Client: The target is ribonuclease VapC from Pseudomonadota, with this sequence: MIKFLVDTNILGYFARNSSAALQTRMLAALKKQEIAISAITRAETRFGQALLQPEDKRRRTIDLLLNELPVLPWTLEAADRYGEIAAHLQQTGQPIGDMDTQIAAHALALGLPLVTHNTRHFKRVPGLKIEDWMT

The starting minibinder is: SGFLRRMKEVVNEFVDNPGDADEEVRLLEELRASVAEDGDPDELAFLDQAIDRLREIAEARRRARQ

The two are predicted to dock like this:
């Protein structure tokens, strides 16, 4: 059962082997099939991967990771949440970036906590539950 | 062959390039425990071997600091 949505930067940190806590928590969650990503996160991850040199070990790590991660499609409910959240963030002067706003909206529409290390940005989104697996 | 064997390269890189080896032993032991009921014997054996290698690195580092 999917319990968490994982953001783009967490996948990058995992591919770089940045934190033992992240590595072990992610491997456990992947084995248990508890995590998924938004289609938006998949797109950002493929873009970042395409920028790597062909021989970079992270290319294969990203392939392995993406082969194990369910991708959840963008929905009408996510789109409606995006509109509300984007307007709120603009009106309060607290922008977090358009792709991050879409990911947050997706997590809210699914009723799932978001796993991220960018807690300062995502804390600006009302009602979003956040976990930081880097610590 | 199960999931953790498919991710063997990721686990081996983690084990072979430790930062704080003692902390990483504890974290890898937690991973082993968390997948114990769902892991097949080959996955669990792989993790046990990886933990043993990391323990040896941790012990060697402790001896070098004395």
């Amino acid at each position: 059962m999917i319990k968490f949505l994982v953001d783009t930067n967490i996948l990058g940190y995992f591919a770089r082997n940045s934190s033992a806590a992240l590595q072990t928590r992610m491997l456990a969650a992947l084995k248990k099939q508890e995590i998924a990503i938004s289609a938006i996160t998949r797109a950002e991850t493929r873009f970042g991967q395409a920028l790597l040199q062909p021989e970079d070990k992270r290319r294969r790590t990203i392939d392995l990771l993406l082969n194990e991660l369910p991708v959840l499609p963008w929905t009408l409910e996510a789109a409606d949440r995006y509109g509300e959240i984007a307007a709120h963030l603009q009106q309060t002067g607290q922008p977090i970036g358009d792709m991050d706003t879409q990911i947050a909206a997706h997590a809210l529409a699914l009723g799932l906590p978001l796993v991220t290390h960018n807690t300062r940005h995502f804390k600006r989104v009302p009602g979003l539950k956040i976990e930081d697996w880097m610590t | 062959s199960g999931f953790l064997r498919r991710m063997k390269e990721v686990v081996n890189e983690f084990v072979d390039n430790p930062g704080d080896a003692d902390e990483e032993v504890r974290l890898l032991e937690e991973l082993r425990a968390s997948v114990a009921e769902d892991g097949d014997p080959d996955e669990l054996a792989f993790l046990d071997q990886a933990i043993d290698r990391l323990r040896e690195i941790a012990e060697a580092r402790r001896r070098a600091r004395q």

Consultant: Every structure and outcome here comes from computational prediction, not from measurement.

Client: The first mutant carries p.Phe3Thr, p.Met7Val and p.Asp38Trp. Binder Phe3 rests on target Leu27, Leu30 and Lys31, Met7 on target Leu27 and Leu64, and Asp38 grazes target Lys31 and Lys32. Is it predicted to bind worse than the start?

Consultant: Yes, far worse, and it cannot be placed reliably. Shrinking two hydrophobic side chains may leave the target's leucines poorly covered, though the tryptophan could also contribute.

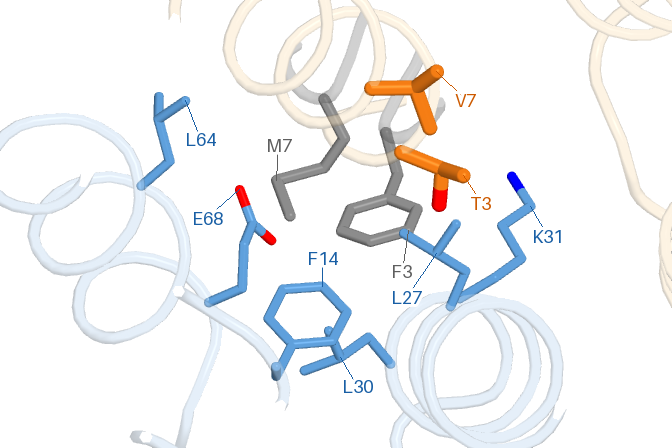
p.Phe3Thr and p.Met7Val overlaid on the earlier pose near target Leu27, Leu30 and Leu64, with old side chains gray, new ones orange and target residues blue. The close-ups each come from a single predicted structure, whose polar contacts are dashed; some don't hold up in repeat predictions, and the text doesn't count them.

Client: Next come p.Glu13Leu, p.Leu27Phe, p.Leu31Ile and p.Asp38Asn. Binder Glu13 forms a salt bridge with target Lys57, while the two binder leucines cover target Ala20, Ala21, Thr24, Leu27 and Ala28. Is stronger binding predicted?

Consultant: No, it appears weaker, with no dependable pose. Losing the charge pair or reshaping the leucines could be responsible.

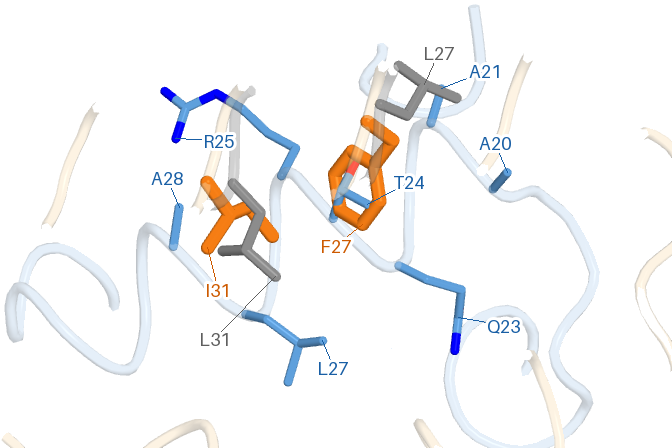
p.Leu27Phe and p.Leu31Ile on the earlier pose, near target Ala20, Thr24 and Ala28.

Client: Binder Phe14 lies against target Ala20, Gln23 and Thr24. With p.Phe14Met, does the binder become less sticky?

Consultant: No, it is predicted to become far stickier, making this the best design so far. Met14 keeps target Ala20 and Thr24. Its flexible chain may settle more easily against that helix, but the contacts alone don't explain so large a gain.

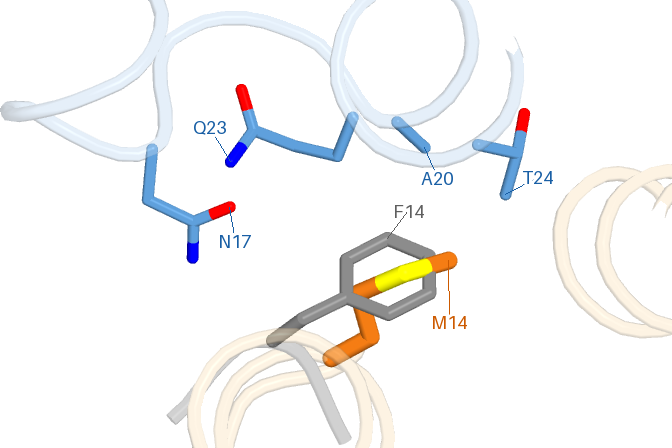
p.Phe14Met beside target Ala20, Gln23 and Thr24.

Client: On that design, consider p.Glu9Tyr, p.Val10Leu and p.Met14Val. Binder Glu9 pairs with target Arg60, Val10 meets target Phe14, Gln23 and Leu27, and Met14 sits as you describe. Does this mutant bind more tightly?

Consultant: No, far less tightly in the prediction, and its placement is uncertain. A lost salt bridge, crowding at position 10 and a shorter reach at 14 are all candidates.

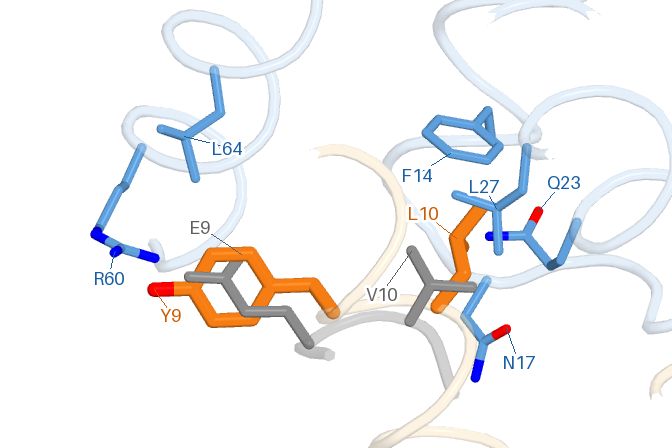
p.Val10Leu and p.Glu9Tyr on the earlier pose, near target Phe14, Leu27 and Arg60.

Client: Binder Val35, on the second helix, leans on target Lys31. Would p.Val35Tyr make the binder better?

Consultant: Probably not; it looks worse. Tyrosine still meets target Lys31 but finds no new partner, so the ring may be awkward bulk here.

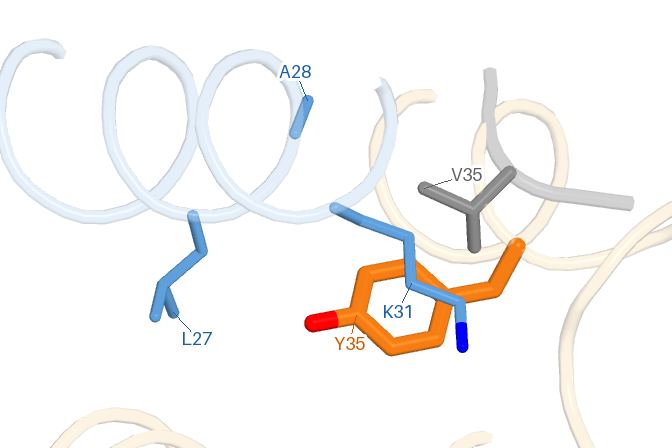
p.Val35Tyr beside target Leu27, Ala28 and Lys31.

Client: Suppose the best design so far acquires p.Phe3Val, p.Glu24Asp, p.Leu27Tyr and p.Leu28Phe. Besides its packing, binder Phe3 has a backbone hydrogen bond to target Glu68. Binder Glu24 and Leu27 both touch target Ala20, and binder Leu28 skims target Thr24. Which way would binding move?

Consultant: Steeply downward, by prediction, with no trustworthy pose. Valine may underfill the space Phe3 occupies, and tyrosine may crowd the target's alanines.

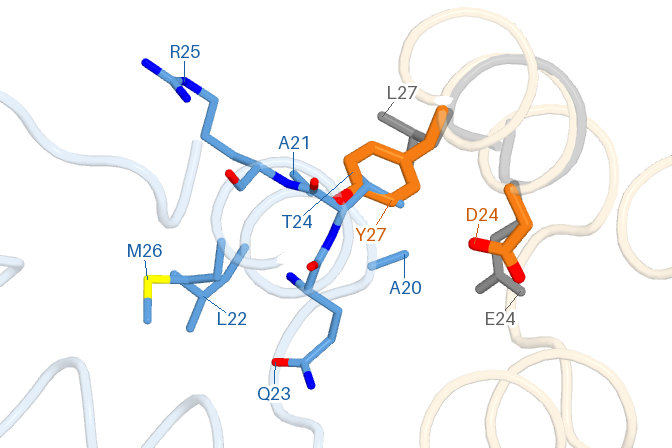
p.Leu27Tyr and p.Glu24Asp on the earlier pose, near target Ala20, Ala21 and Thr24.

Client: Now take p.Arg5Leu, p.Leu28Lys and p.Leu31Ile. Binder Arg5 sits near the like-charged target Arg60, Leu28 is peripheral, and Leu31 covers target Leu27 and Ala28. Is this mutant worse at binding?

Consultant: Yes, it is predicted to be far worse, and no clear arrangement emerges. Any relief of repulsion is outweighed. Isoleucine branches nearer the backbone than leucine and may fit poorly, though its effect isn't isolated.

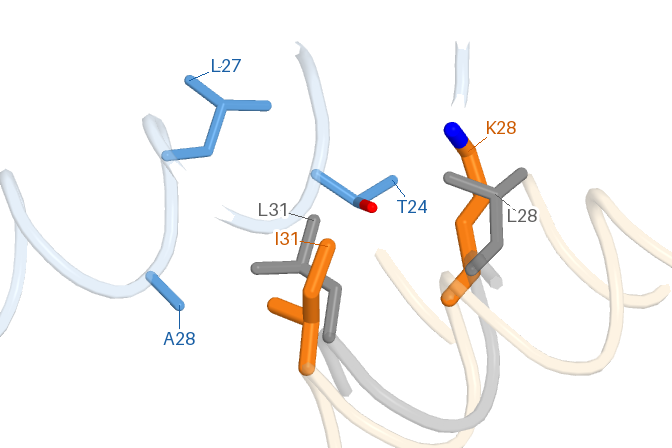
p.Leu31Ile and p.Leu28Lys on the earlier pose, near target Thr24, Leu27 and Ala28.

Client: What about p.Gly2Tyr, p.Val10Met and p.Asp38Tyr? Binder Gly2 hardly reaches target Glu68, Val10 sits on target Phe14, Gln23 and Leu27, and Asp38 has a backbone hydrogen bond to target Lys31. Is stronger binding predicted?

Consultant: Yes, it appears stronger, and all three replacements carry forward. Tyr2 lies on target Leu64, Leu65 and Glu68, Met10 on target Gln23, Thr24 and Leu27, and Tyr38 on target Lys32. The binder shifts, its Arg6 gaining a hydrogen bond to target Asn17 and its Glu9 losing the salt bridge. The extra buried surface plausibly helps.

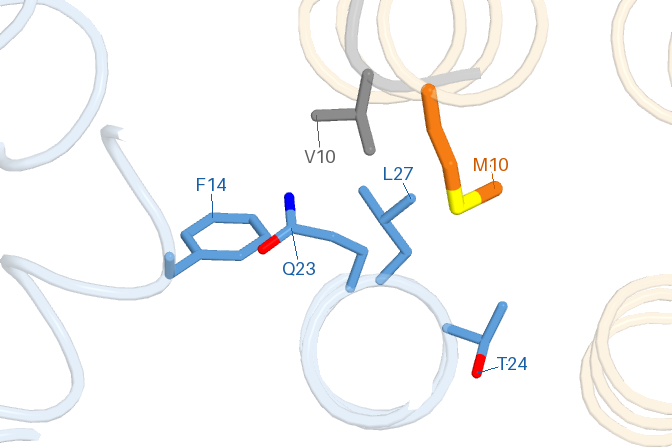
p.Val10Met among target Phe14, Gln23, Thr24 and Leu27.

Client: Another mutant has p.Phe3Ile, p.Arg6Ser, p.Val35Arg and p.Glu43Ser. Binder Arg6 contacts target Phe14, Asn17 and Leu27. Binder Phe3 and Val35 touch target Lys31, which forms a salt bridge with binder Glu43. Does the binder become less sticky?

Consultant: Yes, far less sticky as modelled, without a credible pose. Removing an acid and adding arginine near target Lys31 may turn attraction into repulsion, and serine lacks the reach of Arg6.

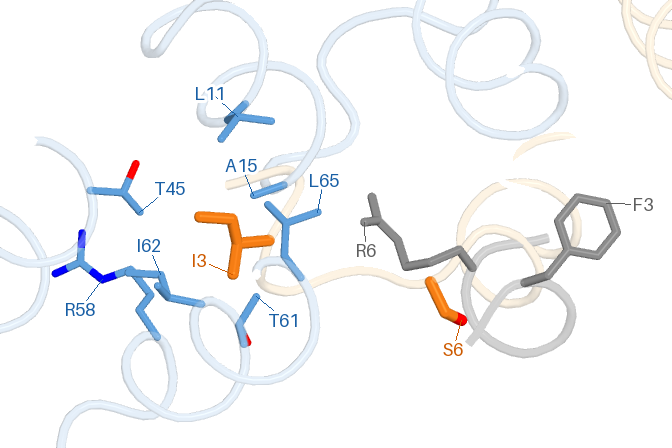
p.Arg6Ser and p.Phe3Ile on the earlier pose, with target Leu11, Ala15, Thr61 and Leu65.

Client: With p.Tyr2Gly alone, the binder gives up the ring on target Leu64, Leu65 and Glu68. Does it bind more tightly than the best design so far?

Consultant: No, it is expected to bind less tightly. Glycine only brushes target Glu68, and binder Arg6 loses its hydrogen bonds to target Phe14 and Asn17. New salt bridges from binder Arg5 and Arg6 to target Glu68 don't compensate. This isolates a contribution from Tyr2, probably through packing, perhaps also through helix stability.

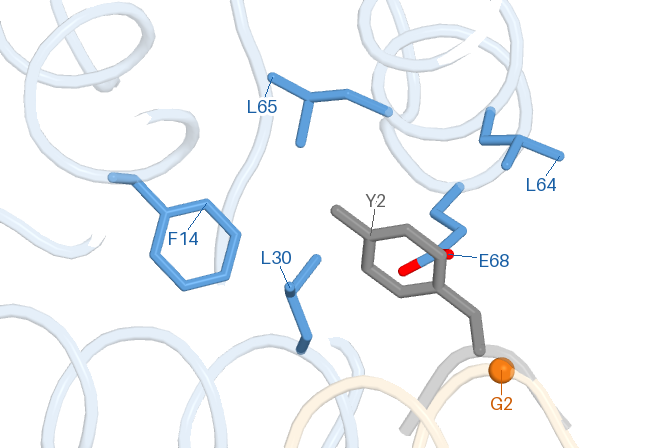
p.Tyr2Gly beside target Leu64, Leu65 and Glu68.

Client: Would p.Tyr2His, p.Leu27Ser and p.Leu31Asn make the binder better? Besides that same ring, they replace binder Leu27, on target Ala20 and Ala21, and binder Leu31, on target Thr24, Leu27 and Ala28.

Consultant: Probably not; it looks far worse, and its position is unresolved. Small polar side chains likely make poor partners for this largely nonpolar helix face.

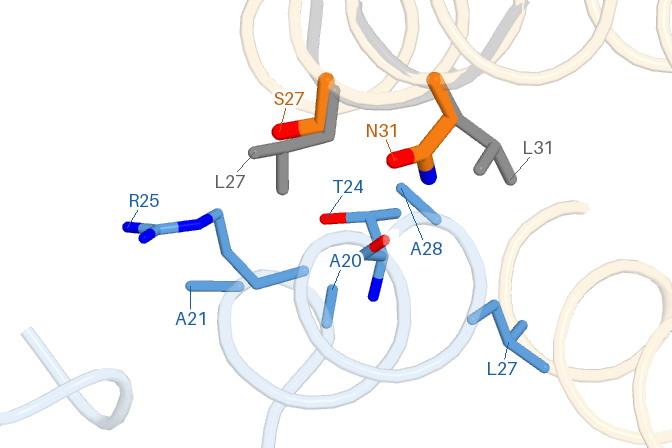
p.Leu31Asn and p.Leu27Ser on the earlier pose, near target Ala20, Thr24 and Ala28.

Client: Imagine p.Leu31Phe, p.Ser34Tyr, p.Tyr38Glu and p.Glu43Trp. Binder Leu31 covers that face, Ser34 hydrogen-bonds to target Lys32, Tyr38 rests on the same lysine, and Glu43 pairs with target Lys31. Where would binding go?

Consultant: Far downward, the prediction says, with no settled pose. Three new aromatic rings may crowd the interface, and the salt bridge is forfeited.

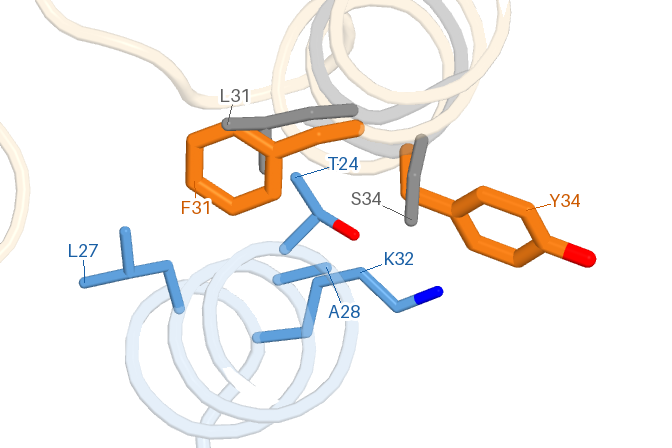
p.Leu31Phe and p.Ser34Tyr on the earlier pose, near target Leu27, Ala28 and Lys32.

Client: Then there are p.Arg6Thr, p.Gly39Trp and p.Glu43Gln. Binder Arg6 hydrogen-bonds to target Asn17 and the backbone of target Phe14. Gly39, in a binder loop, just reaches target Lys31, the partner of binder Glu43. Is binding worse?

Consultant: Yes, it is computed to be far worse, leaving the contacts unknown. Threonine may be too short, tryptophan may strain the loop, and glutamine cannot supply a charge.

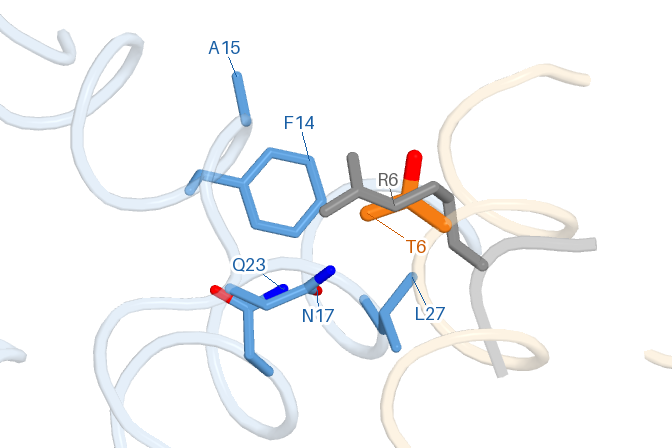
p.Arg6Thr on the earlier pose, near target Phe14, Asn17 and Leu27.

Client: Consider p.Arg6Leu, p.Met10Val, p.Ser34Val and p.Tyr38Ser. Binder Arg6 makes those hydrogen bonds, Met10 touches target Gln23, Thr24 and Leu27, and Ser34 and Tyr38 engage target Lys32. Is this mutant predicted to bind more strongly?

Consultant: Yes, it appears to, and it becomes the best design so far. In a shifted pose, Leu6 nestles among target Phe14, Leu27, Leu64 and Leu65, and Val10 regains target Phe14. Val34 meets target Ala28, Lys31 and Lys32, while Ser38 hydrogen-bonds to target Lys31. Leucine plausibly suits that hydrophobic cluster better than a charged arginine, but the four replacements share the credit.

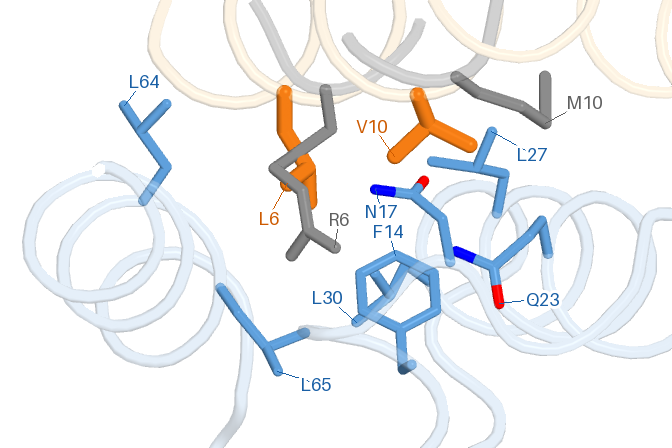
p.Arg6Leu and p.Met10Val near target Phe14, Leu27 and Leu64, with the old binder overlaid on the new pose.

Client: With p.Ser38Met replacing the serine bonded to target Lys31, does the binder become less sticky?

Consultant: No, it is predicted to be about equally sticky, so serine stays. Methionine lies against the same lysine, apparently trading a hydrogen bond for packing of similar worth.

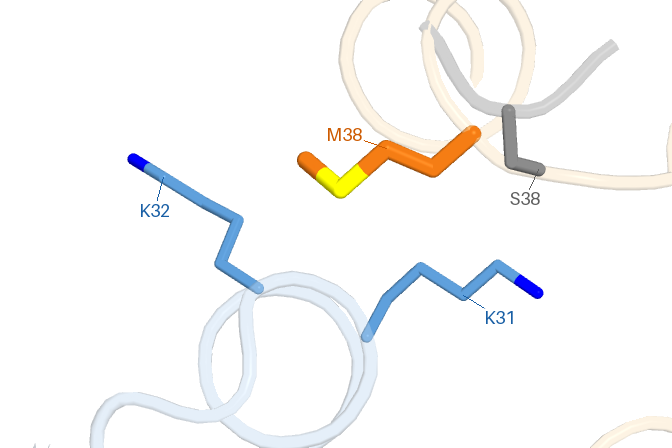
p.Ser38Met beside target Lys31 and Lys32.

Client: Next are p.Val10Pro, p.Val11Phe and p.Glu43Gln. Binder Val10 contacts target Phe14, Gln23 and Leu27, Val11 grazes that leucine, and Glu43 still pairs with target Lys31. Is binding tighter?

Consultant: No, it is modelled as far looser, with no reliable placement. Proline lacks the backbone hydrogen a helix needs and probably distorts the first helix; the added bulk and lost charge may hurt too.

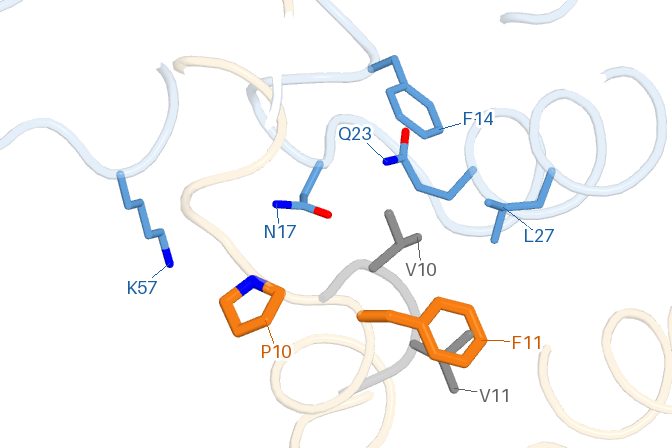
p.Val10Pro and p.Val11Phe on the earlier pose, near target Phe14, Gln23 and Leu27.

Client: Would p.Phe3Tyr, p.Met7Leu, p.Glu9Val and p.Met14Tyr improve the binder? Its Phe3 and Met7 share target Leu27, Glu9 engages target Arg60, Thr61 and Leu64, and Met14 covers target Ala20 and Thr24.

Consultant: Probably not; it looks about unchanged and isn't kept. Tyr3 adds a hydrogen bond to the backbone of target Leu27, and Tyr14 bonds to the backbone of target Asn17, Ser19 and Ala20. Leu7 and Val9 scarcely reach the target, so gains and losses may cancel.

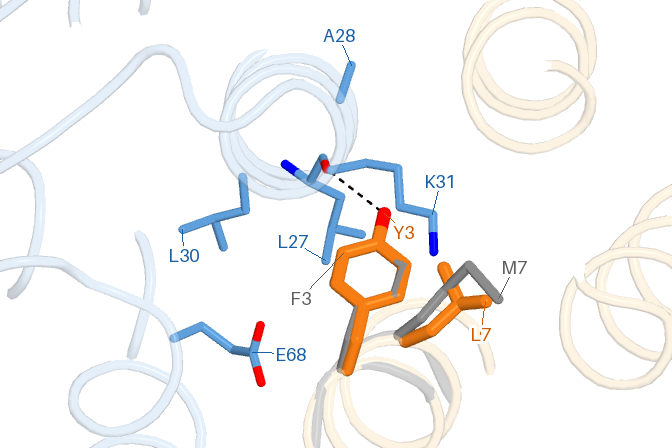
p.Phe3Tyr and p.Met7Leu beside target Leu27, Leu30, Lys31 and Glu68.

Client: Binder Leu31 rests on target Leu27 and Ala28. If the design acquires p.Leu31Ser, which direction would binding move?

Consultant: Downward, according to the prediction. Serine leaves both partners and only skims target Thr24, suggesting that leucine's hydrophobic coverage matters.

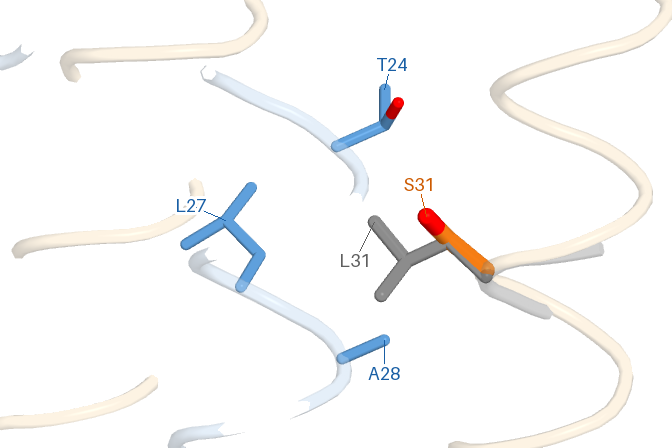
p.Leu31Ser beside target Thr24, Leu27 and Ala28.

Client: Take p.Val10Ile, p.Leu28Phe and p.Val35Ile. Binder Val10 sits on target Phe14, Gln23 and Leu27, while Leu28 and Val35 lightly touch target Thr24 and Lys31, respectively. Is this mutant worse at binding?

Consultant: No, it is predicted to be roughly equivalent and isn't adopted. Ile10 keeps the same partners, Phe28 and Ile35 make fuller contact with theirs, and binder Met14 trades target Thr24 for Gln23. Extra packing at the edge seems to add little.

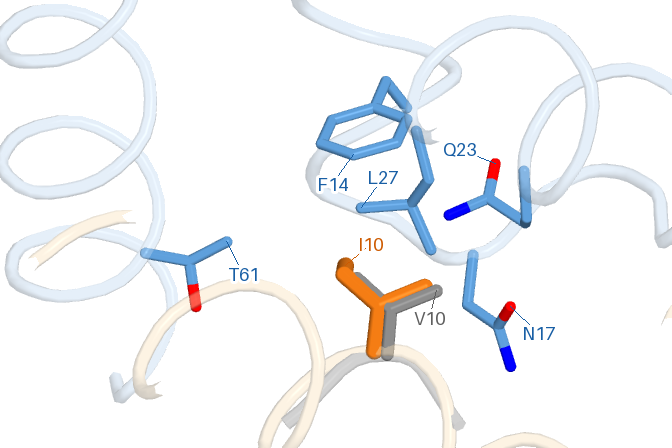
p.Val10Ile among target Phe14, Gln23 and Leu27.

Client: Which design ranks best overall?

Consultant: The one carrying p.Gly2Tyr, p.Arg6Leu, p.Phe14Met, p.Ser34Val and p.Asp38Ser. It ranks far above the start and has a confidently predicted interface. Its sequence is: SYFLRLMKEVVNEMVDNPGDADEEVRLLEELRAVVAESGDPDELAFLDQAIDRLREIAEARRRARQ

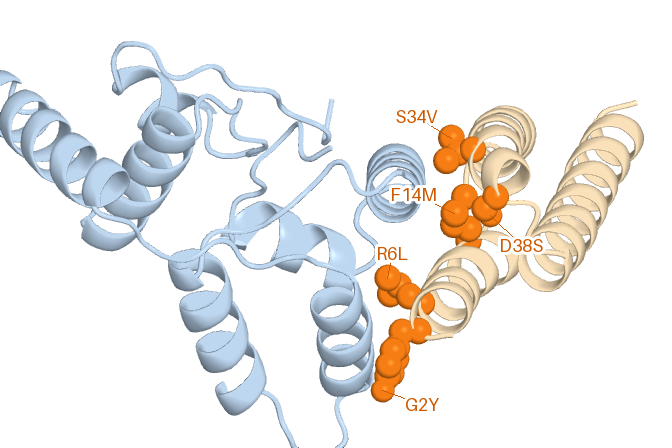
The final complex, with the target pale blue, the binder pale orange and side chains that differ from the start as orange spheres.

Client: So what does this target want from a binder?

Consultant: The predictions favor hydrophobic coverage of target Phe14, Leu27, Leu30, Leu64 and Leu65 by the binder's first helix: aromatic rings at 2 and 3, leucine at 6, methionine at 7 and a modest nonpolar residue at 10. Along the target helix from Ala20 to Ala28, they favor binder Met14, Leu27, Leu31 and Val34. Tyr2, Met14 and Leu31 have support from single replacements; the others are inferred from contacts and combined changes.

Around this core, they favor binder glutamates at 9, 13 and 43, facing target Arg60, Lys57 and Lys31, while binder position 38 accepts serine or methionine. They disfavor glycine at 2, serine at 31 and tyrosine at 35. Less certainly, because these changes come in groups, they also disfavor losing the ring at 3, putting proline in the first helix and removing the charge at 43.